A nanobody against a PaaI family thioesterase

The starting design was a 115-residue nanobody, modelled against a strand and neighbouring loops of a PaaI family thioesterase from Actinomycetes. The structures and effects described here come from computation, so they are plausible predictions that no experiment has checked.

Target sequence: MAGLDFLRAIRDGELPPAPISSPMLMRLEEVDDGRVAFSCEPDESLANPLGSVHGGVMCTILDSALGCAAHSTLPVGVGYTSIEIKVSYLRPVQFGAGKLTAIGTVTKRGRRVIFAEGEVLDADGNVVAAASSSLLVFPIT

Starting design: EVQLVESGGGLVQAGESLRLSCAASGSISSILVTGWYRQPPGKQREGVAAITRNGNTYYAESVKGRFAISKANAKNTVYLQMNSLRPEDTAVYYCKVQLISGDYWGQGTQVTVSS

Predicted complex (target, then binder):
Amino acid sequence: MAGLDFLRAIRDGELPPAPISSPMLMRLEEVDDGRVAFSCEPDESLANPLGSVHGGVMCTILDSALGCAAHSTLPVGVGYTSIEIKVSYLRPVQFGAGKLTAIGTVTKRGRRVIFAEGEVLDADGNVVAAASSSLLVFPIT
Amino acid sequence: EVQLVESGGGLVQAGESLRLSCAASGSISSILVTGWYRQPPGKQREGVAAITRNGNTYYAESVKGRFAISKANAKNTVYLQMNSLRPEDTAVYYCKVQLISGDYWGQGTQVTVSS
Repeated sequence: MAGLDFLRAIRDGELPPAPISSPMLMRLEEVDDGRVAFSCEPDESLANPLGSVHGGVMCTILDSALGCAAHSTLPVGVGYTSIEIKVSYLRPVQFGAGKLTAIGTVTKRGRRVIFAEGEVLDADGNVVAAASSSLLVFPIT
Repeated sequence: EVQLVESGGGLVQAGESLRLSCAASGSISSILVTGWYRQPPGKQREGVAAITRNGNTYYAESVKGRFAISKANAKNTVYLQMNSLRPEDTAVYYCKVQLISGDYWGQGTQVTVSS
């Protein structure tokens, strides 16, 4: 199954989401060729000791958005893995403050490496985190 | 040191369209996101639409499918196309830009939709 079709099947409930989606309270919302959006509605289970949303939540939803954006460009029989992700935290996020939206977009479709960028927006439309990532592409088998 | 000028507001009938413009000037090279917000009479200001530096868009549920945000980078201008307007869309509309250094707001433009 090509990556775009696979991700659309997950969005539509025809395939199960990645197991991490449940504990991270995130859902695949939008899937287009080279662009993916996830939502996340954090609760206190994702809080850091000071009561705000743990920074690792931003990392996880951005890694998913950027990785899936890359995956959406790939044909059958081609895999990928993140080489690096850099996350900038621009505003603190409190649990209970509404839905976060992580949007990932492929910026370069290299033969061996895909580059992607993305942002997390809060319910008020502010950017609370941003990321860039590079992903290695390889044949499966 | 960012200045924002909104334009395009006015009085229209339900079902009509308006296009709002937000022109930014000053130290604009690091704008992360430009958004439109509205404050209905007697209510709190609420987010309407946003467009990020990378061109990703976000819409409030109440306006999806009716409103479209876009930008003209050469003019440093962001537009809000508002179609199929309803009396509930009546509000003062504000443009906001987010920089790392802080948020900057426009002065607002009135949109009134009569039934």

Residues are numbered sequentially along each chain, not by an antibody scheme. The nanobody's CDR2 lay across the target's strands: T52 rested against target E119 and L121, N54 hydrogen-bonded to E119, and N56 met I103 while bonding to T105 and E119. In CDR1, V33 leaned on target V127, and framework Y37 bonded to the backbone of target D124. From CDR3, K96 bonded to target N126, Q98 bonded to the backbone of V127, and D103 formed a salt bridge with target R91. Each candidate was built from, and compared with, the working design, meaning the best one so far.

The first candidate, T52→A in CDR2, scored far below the starting design. Threonine had fitted against target E119 and L121, whereas with alanine the model could not place the nanobody reliably. Alanine lacks both the hydroxyl and the branching methyl, so it probably left this spot underfilled.

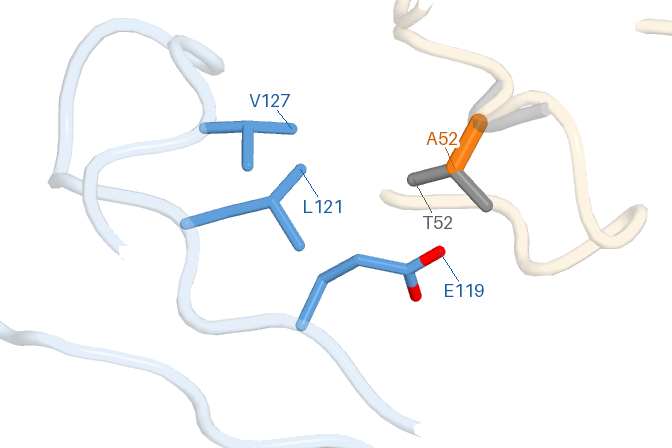
T52→A, overlaid on the earlier pose beside target E119, L121 and V127, with the old side chain gray, the new one orange and target residues blue. The close-ups each come from a single predicted structure, whose polar contacts are dashed; the discussion ignores those that don't recur across predictions.

With T57→S, also in CDR2, predicted binding was essentially unchanged. Both side chains only grazed target R35 and I103, so the missing methyl had presumably contributed little. The working design kept its threonine.

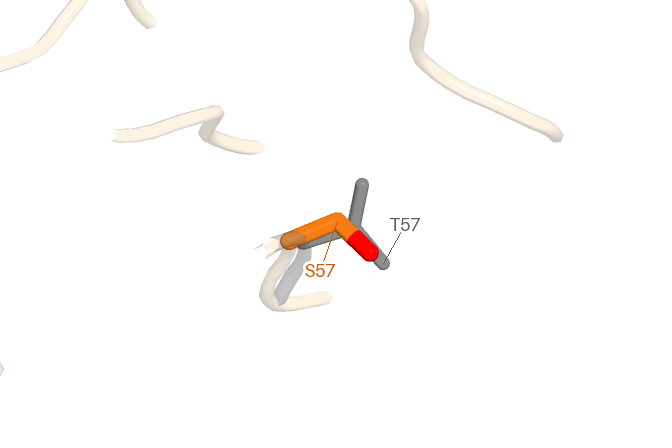
T57→S, with no target residue near enough to be drawn.

Next door, N56→G scored about level with the working design. Glycine gave up the hydrogen bonds to target T105 and E119 and merely brushed R35 and I103. Meanwhile the binder's N54 left target E119 and bonded to E117 instead. Either that new bond compensated or the N56 contacts were worth less than they looked. The change was not kept.

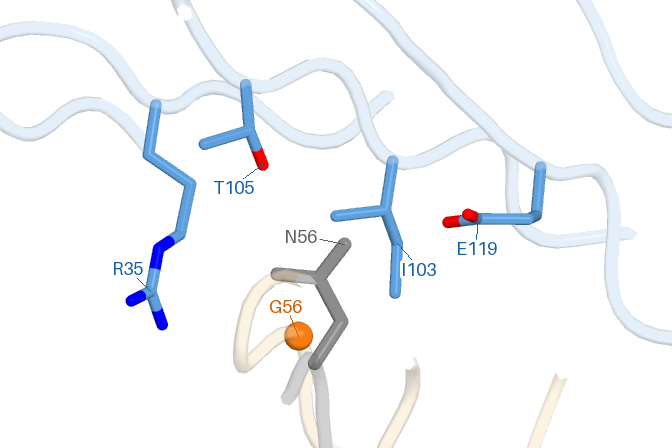
N56→G near target R35, I103, T105 and E119.

In CDR1, V33→Y was computed to be strongly unfavorable. Valine had sat against target V127, but the tyrosine candidate had no dependable docking arrangement. A broad, rigid ring may be hard to accommodate so close to this target loop.

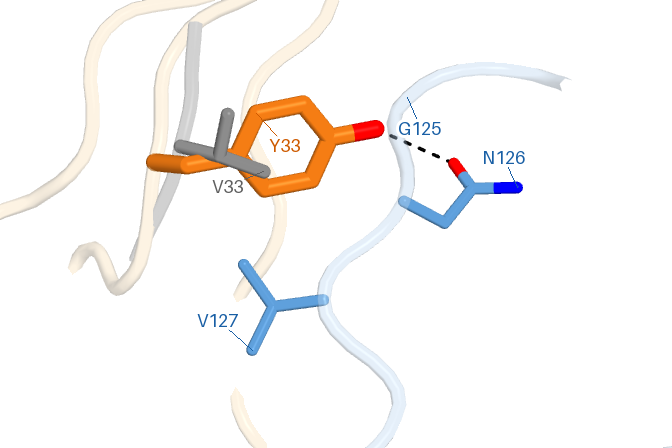
V33→Y beside target G125, N126 and V127.

The adjacent change, L32→N, underperformed in silico. Leucine had made only glancing contact with target L90 and V127, and with asparagine the placement became uncertain. Such light contacts do not explain the result, though leucine might help shape CDR1 or shelter a nonpolar edge.

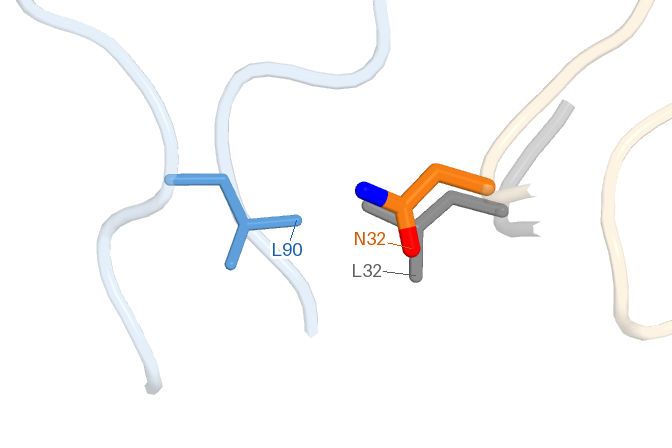
L32→N near target L90.

Back in CDR2, N56→Q reduced predicted binding. Asparagine had reached target I103, T105 and E119, while glutamine yielded no trustworthy pose. It carries the same amide on a stalk one carbon longer, which may have been too long for the space.

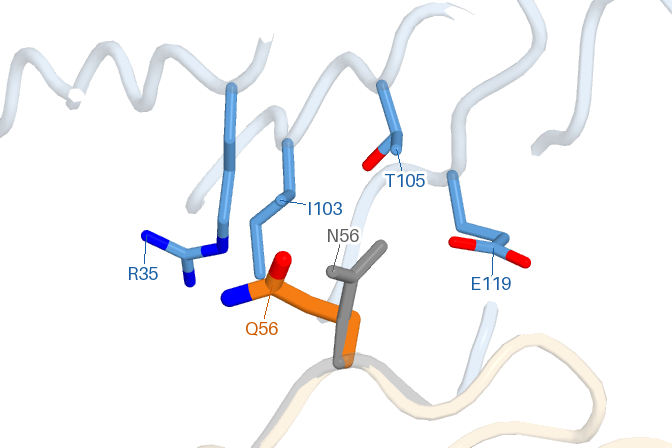
N56→Q, overlaid on the earlier pose near target R35, I103, T105 and E119.

Another candidate, N56→V, scored far below the working design, and its position on the target was unresolved. Valine cannot make asparagine's side-chain hydrogen bonds, but neither can glycine, which was tolerated. A likelier explanation is shape: glycine and asparagine readily adopt turn conformations that a β-branched residue resists. The starting sequence remained the working design.

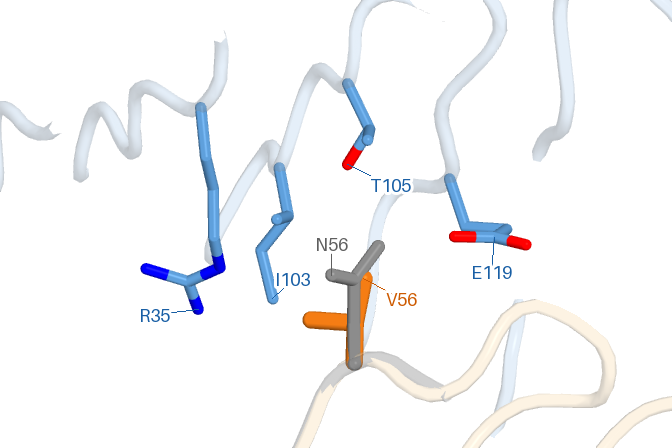
N56→V, overlaid on the earlier pose near target R35, I103, T105 and E119.

In CDR1, V33→M greatly improved predicted binding. Where valine had touched target V127, methionine lay along N126. The binder's T52 now reached target V127, Y58 settled against A123, and the backbone of N54 bonded to E119, although N56 lost its bond to T105. A slender, flexible side chain apparently followed the target loop in a way tyrosine could not, and let CDR2 seat more closely. This became the working design.

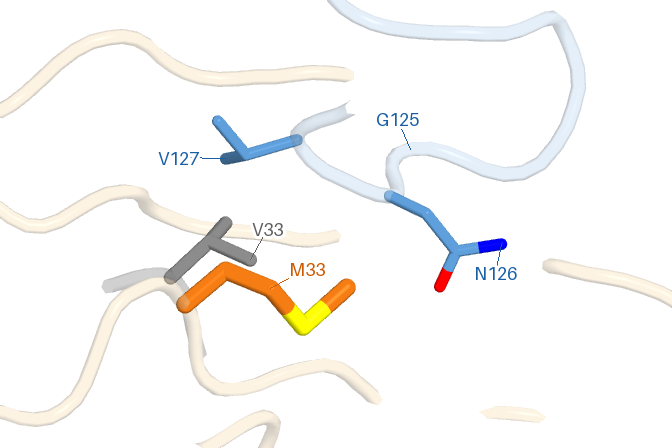
V33→M beside target G125, N126 and V127.

The CDR3 change K96→Y was computed to be highly unfavorable. Lysine had sat near the like-charged target R91, an apparent flaw, but it had also bonded to N126. With tyrosine the nanobody docked differently, and the new residue bonded to target R112. Losing the N126 bond or adding a ring may have cost more than removing the repulsion gained.

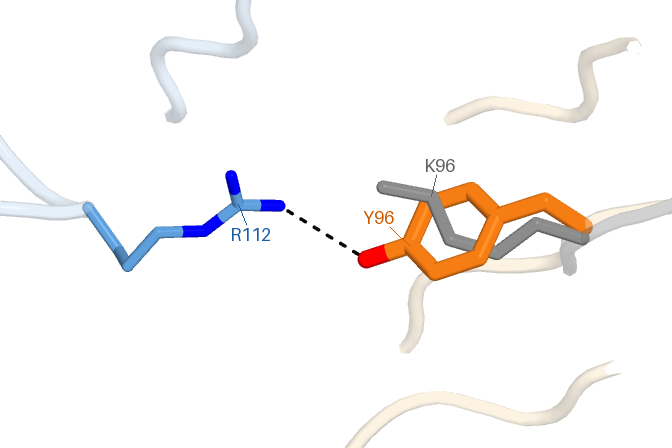
K96→Y with target R112, the two binders superposed.

R53→N, in CDR2, scored below the working design. Arginine had only skimmed target E119, yet its replacement shifted the pose, with asparagine bonding to target T81. The direct contacts say little about why. Longer-range attraction between arginine and the acidic strand is one possibility.

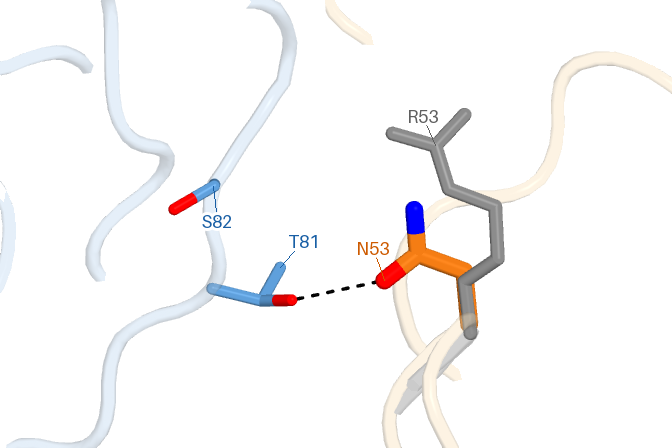
R53→N with target T81 and S82, the two binders superposed.

One position along, N54→L outperformed the working design in silico. Asparagine had touched target E117 and bonded to E119 through both side chain and backbone. Leucine lost those bonds but lay across E117, G118 and E119. Glutamates have nonpolar stems and glycine leaves the strand exposed, so covering this patch was probably worth more than polar bonds that compete with water. L54 was carried forward alongside M33.

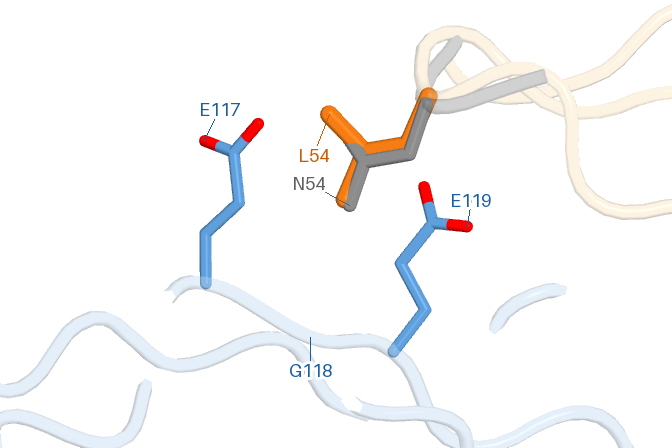
N54→L over target E117, G118 and E119.

With D103→N in CDR3, predicted binding fell sharply. The salt bridge to target R91 became a neutral hydrogen bond, and the binder's K96 no longer sat close to that arginine. Since the two side chains have almost the same shape, the negative charge was most likely what mattered.

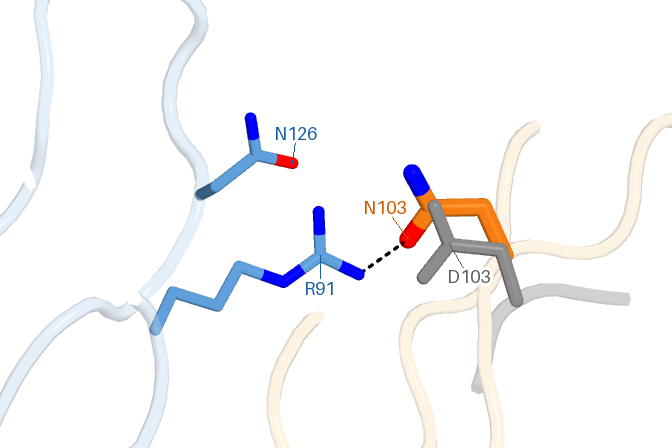
D103→N near target R91 and N126.

M33→Y was computed to be very unfavorable. Methionine's contact with target N126 gave way to a complex the model could not settle. Tyrosine had now fared poorly here in two backgrounds, suggesting that the position rewards flexible reach over sheer bulk.

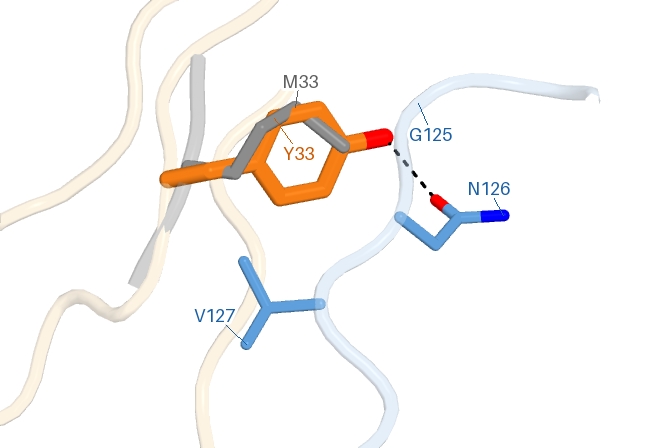
M33→Y beside target G125, N126 and V127.

In CDR3, Q98→R scored far below the working design. Glutamine had nestled between target R91 and V127, bonding to the latter's backbone, and no convincing pose emerged with arginine. A longer, positive side chain beside target R91 and the binder's own K96 would plausibly bring both crowding and repulsion.

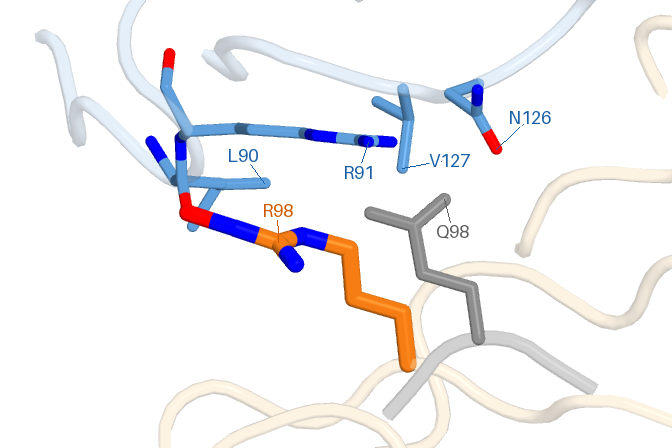
Q98→R among target L90, R91, N126 and V127.

The CDR2 change Y58→W improved predicted binding. Tyrosine had covered target A123, D124 and G125 and bonded to the backbone of A123. Tryptophan dropped that bond but kept the coverage and extended it to L121. As at position 54, more nonpolar contact seemed to outweigh a hydrogen bond, and W58 joined the working design.

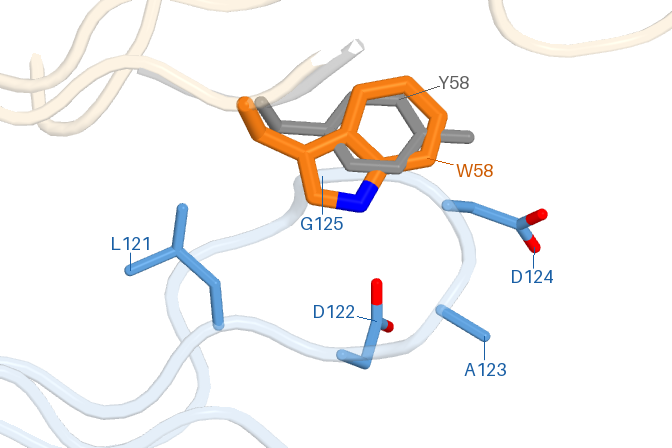
Y58→W beside target L121, D122, A123, D124 and G125.

Made in this new background, D103→N underperformed in silico. Aspartate had still formed its salt bridge with target R91, while asparagine scarcely reached it. The penalty was milder than before but again pointed to the value of the charge, and D103 stayed.

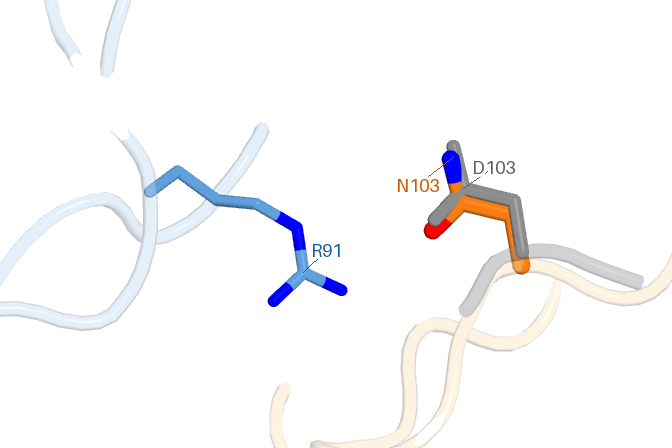
D103→N near target R91.

The best design overall combined V33→M, N54→L and Y58→W. It scored far above the start, and its interface was predicted with confidence.

Final design: EVQLVESGGGLVQAGESLRLSCAASGSISSILMTGWYRQPPGKQREGVAAITRLGNTWYAESVKGRFAISKANAKNTVYLQMNSLRPEDTAVYYCKVQLISGDYWGQGTQVTVSS

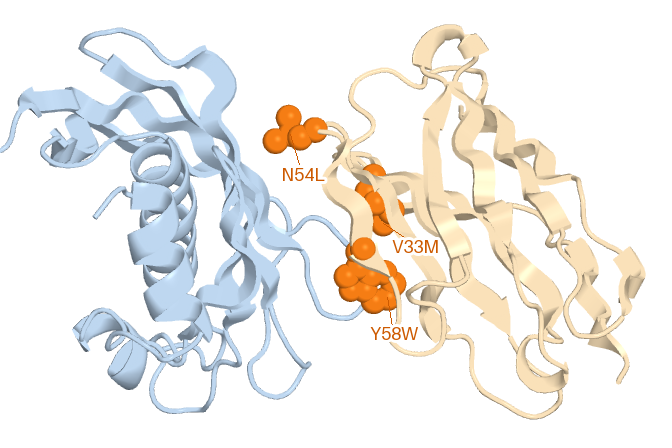
The whole final complex, with the target pale blue, the binder pale orange and side chains that differ from the start as orange spheres.

For this target, the predictions favor a binder that covers the strand and loop from E117 to V127 with well-fitted, largely nonpolar side chains. That means a flexible methionine at binder position 33 along target N126, leucine at 54 over E117 to E119, and a broad aromatic at 58 over L121 and A123 to G125. Threonine at 52 sits in the middle, bonding to target E119 and touching L121 and V127. Around target R91 the preference turns polar: a negative charge at binder position 103, glutamine at 98 for the V127 backbone, and lysine at 96 for N126. Binder L32 and R53 appear worth keeping despite their modest contacts, while Y37 retained its bond to the D124 backbone but was never varied. Position 57 accepts serine or threonine, and 56 asparagine or glycine. The predictions argue against tyrosine at 33 or 96, alanine at 52, glutamine or valine at 56, arginine at 98, and neutralizing the aspartate that faces target R91.